Antibody contacts with an Acetobacter DUF551 domain-containing protein

The starting design is an antibody Fv that sits across a loop-rich face of a DUF551 domain-containing protein from Acetobacter. All structures and binding effects described here are predicted by computation, not measured in the laboratory.

Target sequence: MTDPRIEALITAAQAEGLSFKHAISGDDDQTIAARILAAADAAAWRPLVKFPPPSNAVLIKSEQGGEKHYAVAKWDLKIDAWRNEDQMYSPRYFTQWQPLGGEIGA

Starting design: VH: QVQLQQSGAELVKPGASVKLSCKASGYSKKQFIEYWVKQRPGQGLEWIGEIVNNDRITNFNEKFKSKATLTVDKSSSTAYMQLSSLTSEDSAVYYCTRKEDGRYWGQGTLVTVSA VL: DIQMTQSPASLSVSVGETVTITCRASENIENALAWYQQKQGKSPQLLVYAAKKLDDGVPSRFSGSGSGTQYSLKINSLQSEDFGSYYCQHSDPKQLTFGGGTKLEIK

Folding the sequences together gives this model.
Amino acid sequence: MTDPRIEALITAAQAEGLSFKHAISGDDDQTIAARILAAADAAAWRPLVKFPPPSNAVLIKSEQGGEKHYAVAKWDLKIDAWRNEDQMYSPRYFTQWQPLGGEIGA
Amino acid sequence: QVQLQQSGAELVKPGASVKLSCKASGYSKKQFIEYWVKQRPGQGLEWIGEIVNNDRITNFNEKFKSKATLTVDKSSSTAYMQLSSLTSEDSAVYYCTRKEDGRYWGQGTLVTVSA
Amino acid sequence: DIQMTQSPASLSVSVGETVTITCRASENIENALAWYQQKQGKSPQLLVYAAKKLDDGVPSRFSGSGSGTQYSLKINSLQSEDFGSYYCQHSDPKQLTFGGGTKLEIK
Repeated sequence: MTDPRIEALITAAQAEGLSFKHAISGDDDQTIAARILAAADAAAWRPLVKFPPPSNAVLIKSEQGGEKHYAVAKWDLKIDAWRNEDQMYSPRYFTQWQPLGGEIGA
Repeated sequence: QVQLQQSGAELVKPGASVKLSCKASGYSKKQFIEYWVKQRPGQGLEWIGEIVNNDRITNFNEKFKSKATLTVDKSSSTAYMQLSSLTSEDSAVYYCTRKEDGRYWGQGTLVTVSA
Repeated sequence: DIQMTQSPASLSVSVGETVTITCRASENIENALAWYQQKQGKSPQLLVYAAKKLDDGVPSRFSGSGSGTQYSLKINSLQSEDFGSYYCQHSDPKQLTFGGGTKLEIK
């Protein structure tokens, strides 16, 4: 069972110029992404209850009709919505977020 | 710059439906949120609801959930709002707006519901 | 649900005056507030977002301020093209809410 967040994380890392795409066959990228996501899940999802959320890039989640969608995005203050280089995401559907590793749980 | 062109004024009878359109200048590949705003004569602004163009996911002001239906046609960069079971309280100017790389507004469409 | 209370409802002023319009939220909205201008017969236009940030092309005589539950739009040295209605607007994950508006009229 492939965690659908893996592709979102790999795509976001590539957009930031991280070495995932150069060091790795698909297996290595997926393995590293899966380990990051498991650590983030242990930190629990944070609800988006007010604007703005933190300004740094975060993992965002939508639950819609039982189906879950994930992306990596930053908050855009001008439009009050999540955004990355290619897409925006409605904060009324992507209502949960997690840090992208690092100081999880502190 | 995005420019939003809305369809022309509508004169309709109570109980009917009307479908309003909002066409963006040019063709956009990017995801955006289109939302609609109601303004009755001499009154303020009311948010009706929104639709995300790529996923066609909608979110509504509870007041309008049974009144409005939102759709998008990505190939023509056109959003639509259908208003059903029209009454005189639906007589208003309706604006489409878009969040993309800025906040953009159409010119408004006047809907008049009259027997 | 968050209510946005805007005051005054109308204001009669002359060109060259300084005007302040206020918007009060029923709870802390963390600067998630925009200001719009709507000239007679026209669509609303964004002036300020995130409480204090001017949108591109907006004259510097406009400024937004405030925090928490109280926010203001200030117009210095009012020009003839500034007359019309002004609305504050708040968004959160549940809703998008406009204030009741302030009509700015020529004295």

Numbering is sequential along each chain; residues without a chain label belong to the target. The heavy chain lies along Q87, M88, S90, R92 and Y93, and its CDR-H3 reaches K78, I79, D80 and R83. The light chain covers L48 to F51, along with L77 and K78, and also meets R92. Each step is compared with the best so far, the working design, which is initially this Fv.

Step 1. The mutations are heavy-chain F32→A + E50→L and light-chain Y49→E + P93→S. Heavy-chain F32 grazes M88, while E50 hydrogen-bonds to S90 and forms a salt bridge with R92. Light-chain Y49 rests on L77 and K78, and P93 on L48, V49 and F51. Built from the working design, the variant is predicted to be much the weaker binder. No reliable pose emerges, but losing a charge pair and nonpolar packing together is a plausible cause.

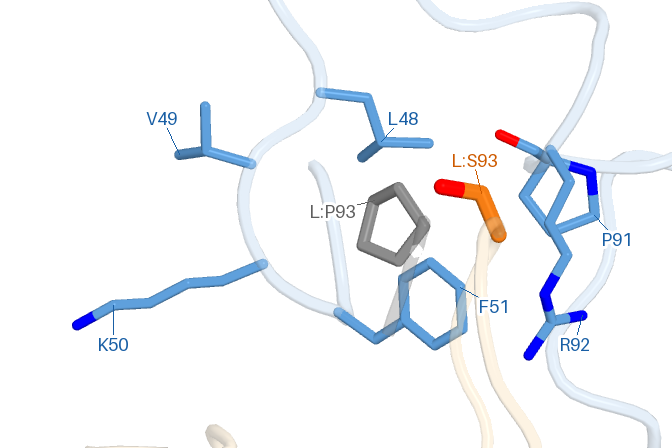
Light-chain P93→S near L48, V49 and F51, overlaid on the earlier pose, with the old side chain gray, the new orange and target residues blue. Throughout, dashed lines are the polar contacts of just the one model drawn; the text counts only contacts that most of the models share.

Step 2. Heavy-chain T58→F joins light-chain E30→Y + D55→N. The threonine, in CDR-H2, bonds through its backbone to Y93; the glutamate lies against K50, and the aspartate pairs with K78. Judged against the working design, these mutations confer essentially no change in predicted binding. Light-chain Y30 spreads over V49, K50 and P52, but the Y93 bond and the salt bridge disappear, so gains and losses may cancel.

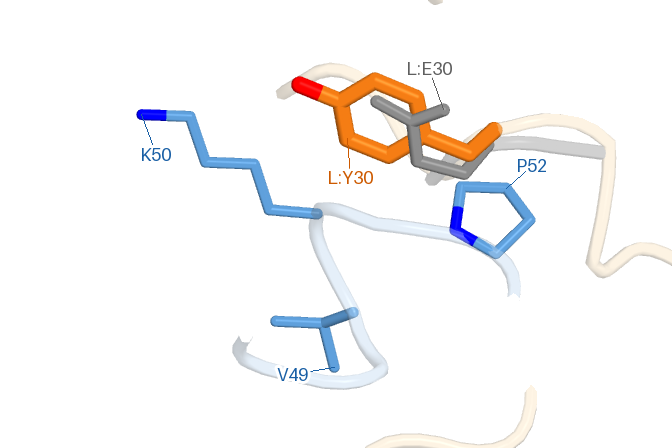
Light-chain E30→Y near V49, K50 and P52, with the old binder overlaid on the new pose.

Step 3. Heavy-chain F32→Y + K99→S + G102→R accompanies light-chain D56→N. Heavy-chain F32 brushes M88, K99 packs against I79 and bonds to its backbone, and G102 skims K78 and I79; light-chain D56 pairs with K78. All told, the variant is expected to bind about as before. Heavy-chain S99 still touches I79, and heavy-chain R103 shifts its backbone partner from K78 to I79, perhaps replacing the lysine's bond. The lost salt bridge appears dispensable here.

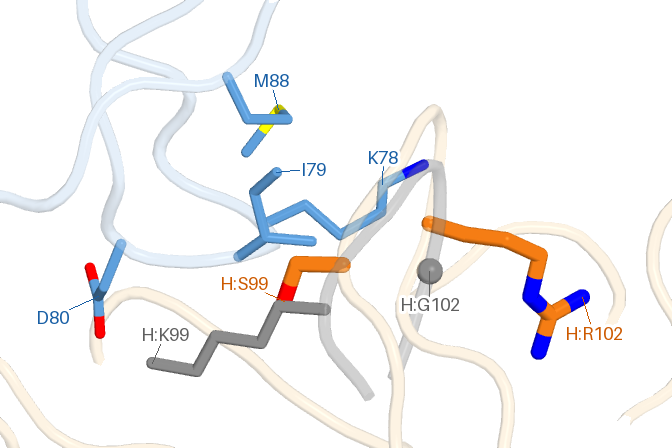
Heavy-chain K99→S + G102→R near K78, I79 and D80.

Step 4. This step combines heavy-chain E100→Y + G102→W with light-chain D92→W + P93→V, all in the third CDRs. Heavy-chain E100 and light-chain D92 bond through their backbones to R83 and R92, respectively; the glycine skims K78 and I79, and the proline covers L48, V49 and F51. The variant is the weaker predicted binder. Its placement is uncertain, possibly because the added aromatic bulk crowds loops that approach the target closely.

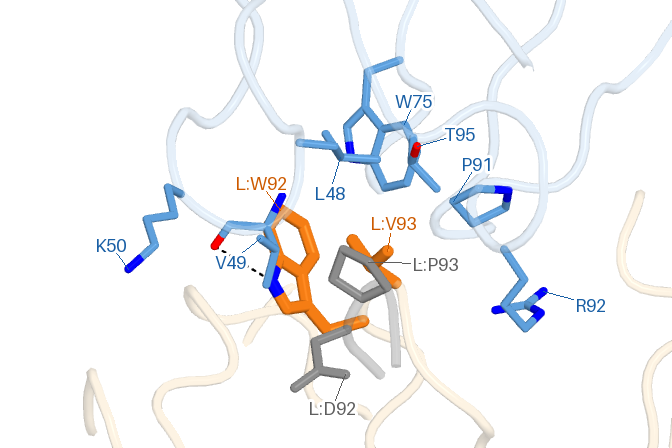
Light-chain D92→W + P93→V near L48, V49, W75 and R92.

Step 5. Heavy-chain E50→N + I57→T + T58→H alters CDR-H2, where the glutamate holds S90 and R92, the isoleucine lies against Q64 and Y93, and the threonine backbone bonds to Y93. Against the working design, the combination confers greatly diminished predicted binding. No dependable pose is found. Asparagine can hydrogen-bond but cannot balance arginine's charge, which may contribute.

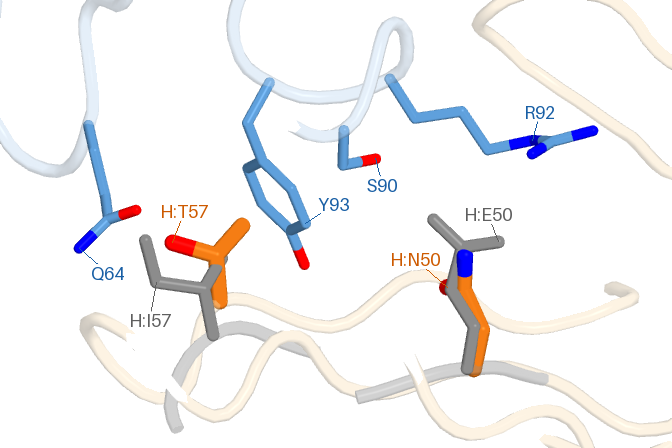
Heavy-chain E50→N + I57→T near Q64, S90, R92 and Y93, overlaid on the earlier pose.

Step 6. Heavy-chain E50→M + R103→Q is paired with light-chain N28→D + L96→N. Besides the glutamate's hold on S90 and R92, this involves the arginine's bond to the K78 backbone and its salt bridge with D80. The light-chain residues only graze K50 and R92, respectively. Overall, the variant is modelled to bind far more weakly. Its pose is unresolved; removing the charged partners of both R92 and D80 is a likely reason.

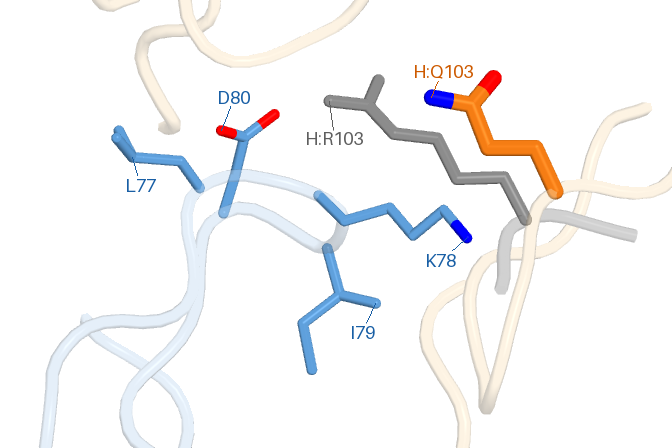
Heavy-chain R103→Q near K78, I79 and D80.

Step 7. The mutations are heavy-chain F32→I and light-chain I29→T + Y49→V + D56→G. The phenylalanine and isoleucine lightly touch M88 and F51, respectively; the framework tyrosine covers L77 and K78, and the aspartate pairs with K78. This variant is predicted to be the weaker binder. Light-chain V49 hardly reaches L77 or K78, T29 and G56 make no lasting contact, and the unchanged light-chain D55 also loses its salt bridge. The whole grip on K78 seems to loosen.

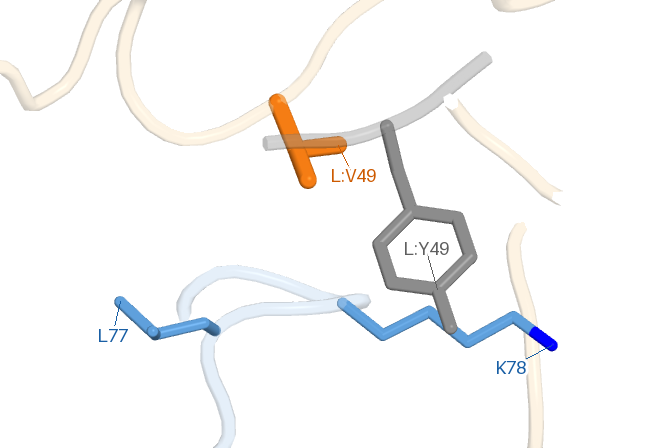
Light-chain Y49→V near L77 and K78.

Step 8. Light-chain Y49→N + D55→S + S91→F + L96→S changes the tyrosine on L77 and K78, an aspartate paired with K78, the serine against F51 and the leucine brushing R92. Relative to the working design, it confers sharply diminished predicted binding. Without a trustworthy pose the cause is uncertain, though K78 again loses partners and phenylalanine may be too large for the serine's place in CDR-L3.

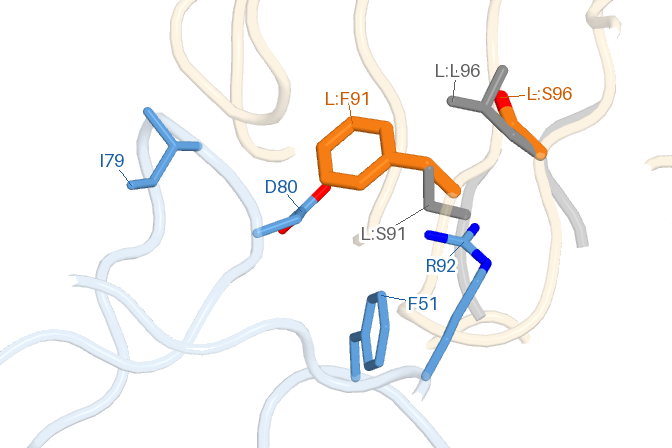
Light-chain S91→F + L96→S near F51, D80 and R92, overlaid on the earlier pose.

Step 9. Heavy-chain Q31→K joins light-chain A32→R + S91→N. The glutamine, in CDR-H1, rests on Q87, and both light-chain residues lie against F51. All told, the variant is predicted to bind more strongly, and it becomes the working design. Heavy-chain K31 bonds to the N84 and E85 backbones and packs along E85 to Q87. Light-chain R32 bonds to the L48 and V49 backbones, while light-chain N91 links D80 and R92. These hydrogen bonds probably outweigh the loss of F51 packing and of the heavy-chain R103 salt bridge, although no mutation can be credited alone.

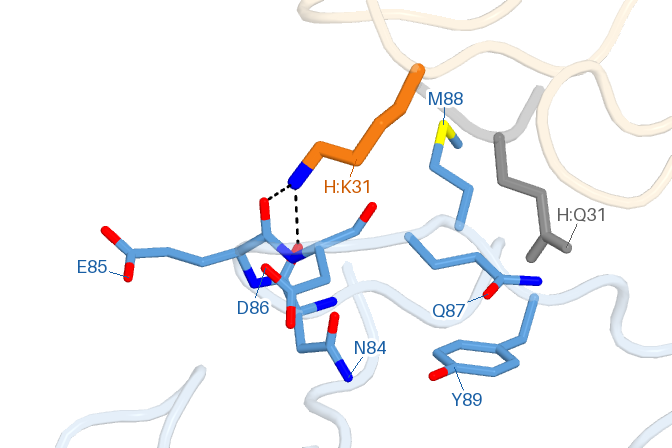
Heavy-chain Q31→K near N84, E85, D86 and Q87.

Step 10. The mutations are heavy-chain I33→M + Y35→F + E50→H + V52→T. The isoleucine packs against M88 and S90, which the valine only skims; the tyrosine bonds to R92, and the glutamate holds S90 and R92. Built from the new working design, the variant is expected to be much the weaker binder. It has no reliable pose, plausibly because R92 loses both a hydroxyl and a carboxylate partner.

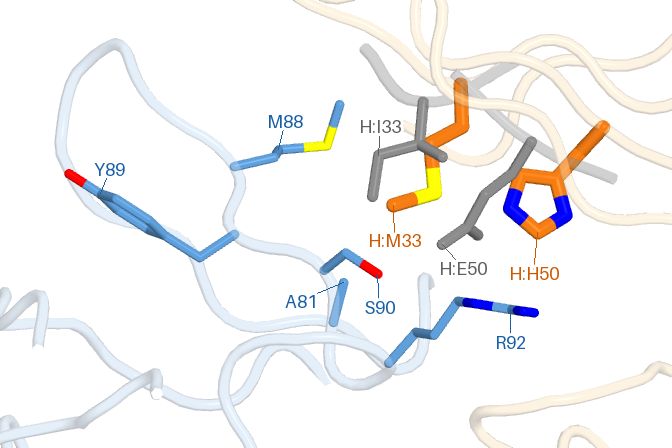
Heavy-chain I33→M + E50→H near M88, S90 and R92.

Step 11. Heavy-chain K31→H + N59→D + R103→V accompanies light-chain R32→E. The lysine bonds to the N84 and E85 backbones, the asparagine rests on R92, the heavy-chain arginine bonds to the K78 backbone, and the light-chain arginine to those of L48 and V49. Judged against the working design, the set confers diminished predicted binding. Heavy-chain H31 bonds to the D86 backbone instead, and heavy-chain V103 merely packs against I79. Light-chain E32 brings negative charge close to D80, which likely repels it, and light-chain N91 loses a bond to D80.

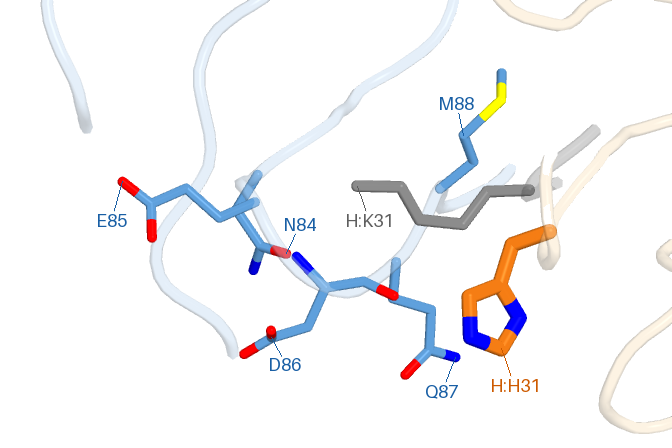
Heavy-chain K31→H near N84, E85, D86 and Q87.

Step 12. Heavy-chain I33→V + N54→P is combined with light-chain D55→S + K94→D. The isoleucine contacts M88 and S90, the asparagine touches Q87, the aspartate pairs with K78, and the lysine grazes R92. Altogether, the variant is computed to bind more weakly. Heavy-chain V33 keeps M88 but falls short of S90, and light-chain S55 lets go of K78. Since a similar salt-bridge loss is tolerated in step 2, the reduced packing may share responsibility.

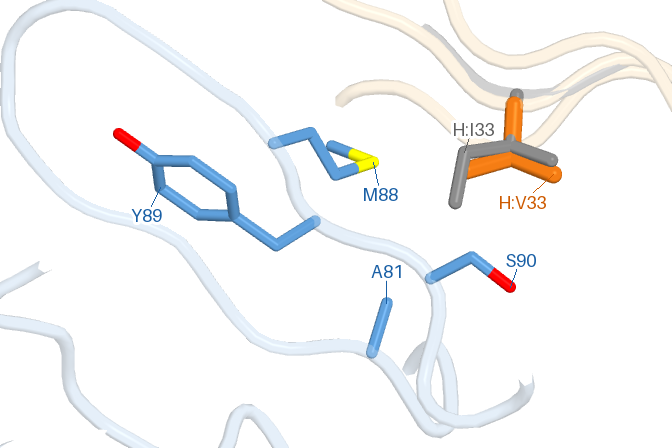
Heavy-chain I33→V near M88 and S90.

Step 13. Heavy-chain K99→V + G102→D + R103→Y alters CDR-H3, where the lysine bonds to and packs against I79, the glycine skims it, and the arginine bonds to the K78 backbone. The variant is predicted to be neither stronger nor weaker. The valine contacts I79 and M88, the aspartate pairs with K78, and the tyrosine packs and bonds along K78 and I79. Meanwhile light-chain R32, D56 and D92 lose their links to V49, K78 and R92, respectively, apparently offsetting those gains.

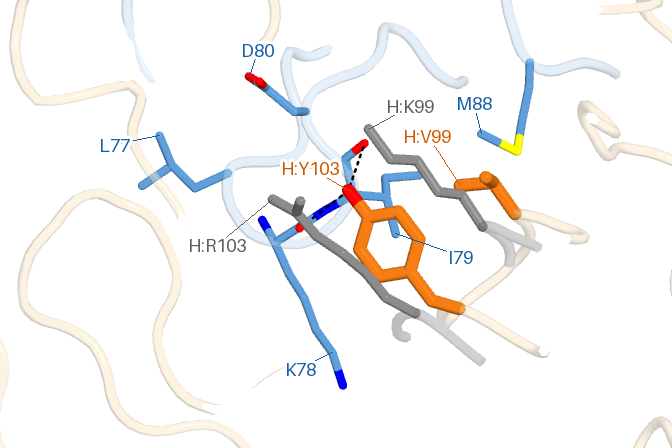
Heavy-chain K99→V + R103→Y near K78, I79 and M88.

Step 14. Heavy-chain N54→H + I57→K + K99→V joins light-chain E30→Y. The old residues touch Q87, Y93, I79 and P52, in that order, with the lysine also bonding to the I79 backbone. Against the working design, these mutations confer improved predicted binding and are carried forward. Heavy-chain H54 adds a hydrogen bond to Q87, while heavy-chain K57 and V99 retain packing on Y93 and I79. Light-chain Y30 covers V49, K50 and P52. The tyrosine and valine each appeared in neutral variants, so they may help only when surrounding contacts survive, or the CDR-H2 changes may matter more.

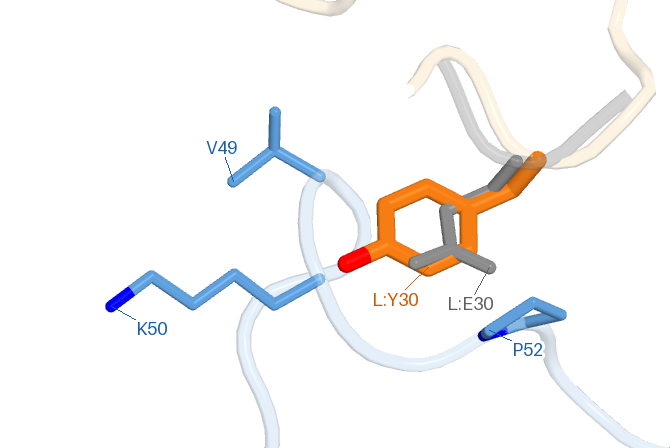
Light-chain E30→Y near V49, K50 and P52.

Step 15. Heavy-chain F32→L accompanies light-chain Y30→D + N91→H. The phenylalanine brushes M88, the tyrosine spans V49 to P52, and the asparagine links the D80 backbone to R92. All told, the variant is predicted to bind far more weakly. Light-chain H91 preserves those bonds and heavy-chain L32 packs against M88, but light-chain D30 retains only P52. Heavy-chain K31 and light-chain R32 lose their bonds to E85 and V49. Reduced coverage may contribute, though the contacts do not fully explain so large a decline.

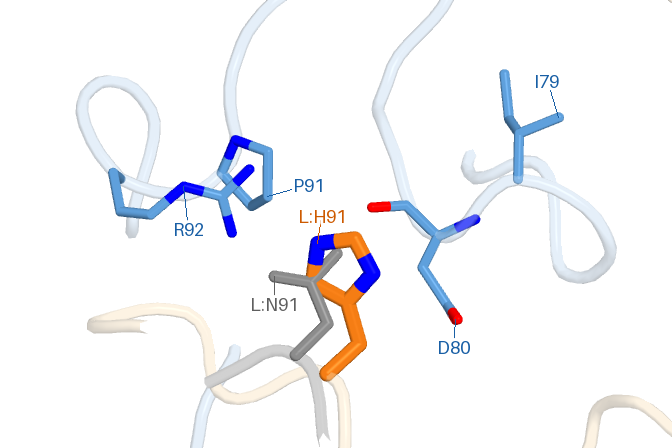
Light-chain N91→H near D80 and R92.

Step 16. Heavy-chain I33→V + Y35→R is paired with light-chain R32→N. The isoleucine lies against M88 and S90, the tyrosine now only grazes R92, and the arginine bonds to the L48 and V49 backbones. The resulting variant is much the weaker predicted binder. Heavy-chain V33 scarcely touches M88, and heavy-chain R35 places positive charge beside R92. Light-chain N32 only brushes W75 and D80, and CDR-H3 loses contacts with I79 and R83. Repulsion and shortened reach probably act together.

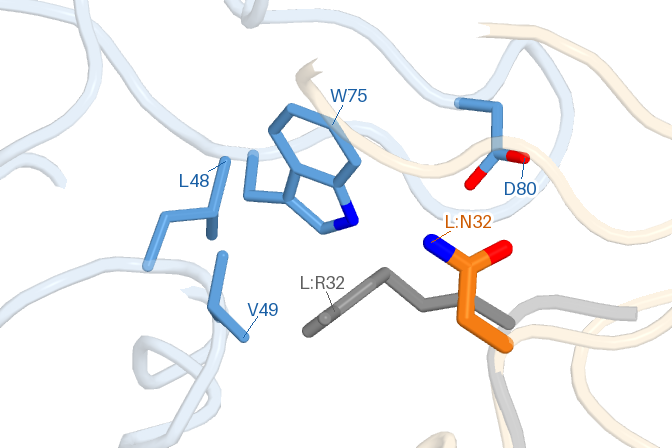
Light-chain R32→N near L48, V49, W75 and D80.

Step 17. The mutations are heavy-chain K31→H + V99→I and light-chain N91→Y. The lysine bonds to the E85 backbone, the valine rests on I79, and the asparagine links D80 and R92. Judged against the working design, they confer diminished predicted binding. Heavy-chain H31 again bonds to D86 instead, and heavy-chain I99 keeps I79. Light-chain Y91 packs against D80 without the hydrogen bonds, and heavy-chain W47 and E50 lose packing on R92, suggesting that the ring disturbs this pocket.

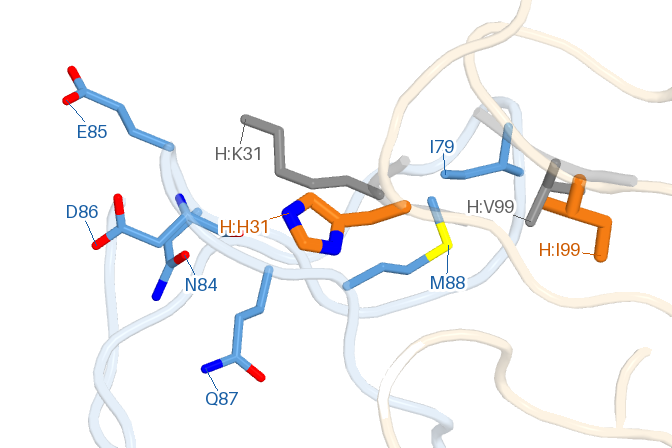
Heavy-chain K31→H + V99→I near I79, E85, D86 and Q87.

The best design overall is that of step 14, carrying heavy-chain Q31→K + N54→H + I57→K + K99→V and light-chain E30→Y + A32→R + S91→N. It is predicted to bind far better than the start, with moderate confidence in the modelled interface.

Final design: VH: QVQLQQSGAELVKPGASVKLSCKASGYSKKKFIEYWVKQRPGQGLEWIGEIVNHDRKTNFNEKFKSKATLTVDKSSSTAYMQLSSLTSEDSAVYYCTRVEDGRYWGQGTLVTVSA VL: DIQMTQSPASLSVSVGETVTITCRASENIYNRLAWYQQKQGKSPQLLVYAAKKLDDGVPSRFSGSGSGTQYSLKINSLQSEDFGSYYCQHNDPKQLTFGGGTKLEIK

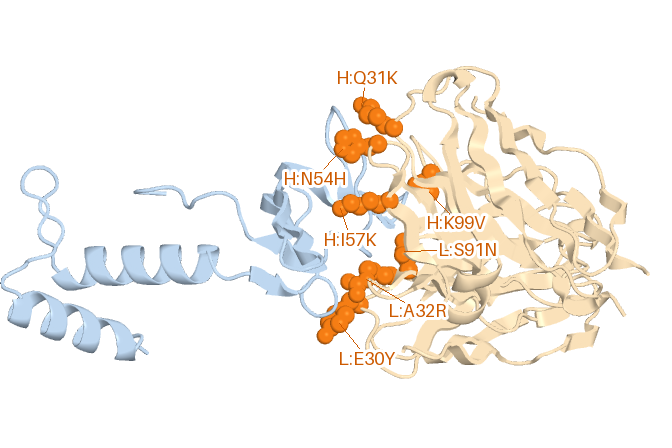
The final complex, with the target pale blue, the binder pale orange and side chains that differ from the start as orange spheres.

Because mutations always come in groups, the preferences of this target are inferences. The predictions favor surrounding R92 with an acid at heavy-chain 50, aromatic packing from heavy-chain W47, and a compact amide at light-chain 91 that also reaches D80. Every variant replacing that glutamate fares far worse. They also favor long, positive hydrogen-bond donors for exposed target backbone: lysine at heavy-chain 31 for E85, and arginine at light-chain 32 for L48 and V49.

Around these, the predictions favor tyrosine at light-chain 49 over L77 and K78, with nearby acids at light-chain 55 and 56, either of which can become asparagine in a neutral variant. Heavy-chain I33 suits M88 and S90, heavy-chain H54 supplies a polar partner for Q87, and light-chain Y30 and P93 cover the stretch from L48 to P52. Heavy-chain positions 99, 102 and 103 are more accommodating. The predictions disfavor positive charge at heavy-chain 35 beside R92, negative charge at light-chain 32 beside D80, aromatic rings at light-chain 91, and shorter side chains at heavy-chain 33 or light-chain 49.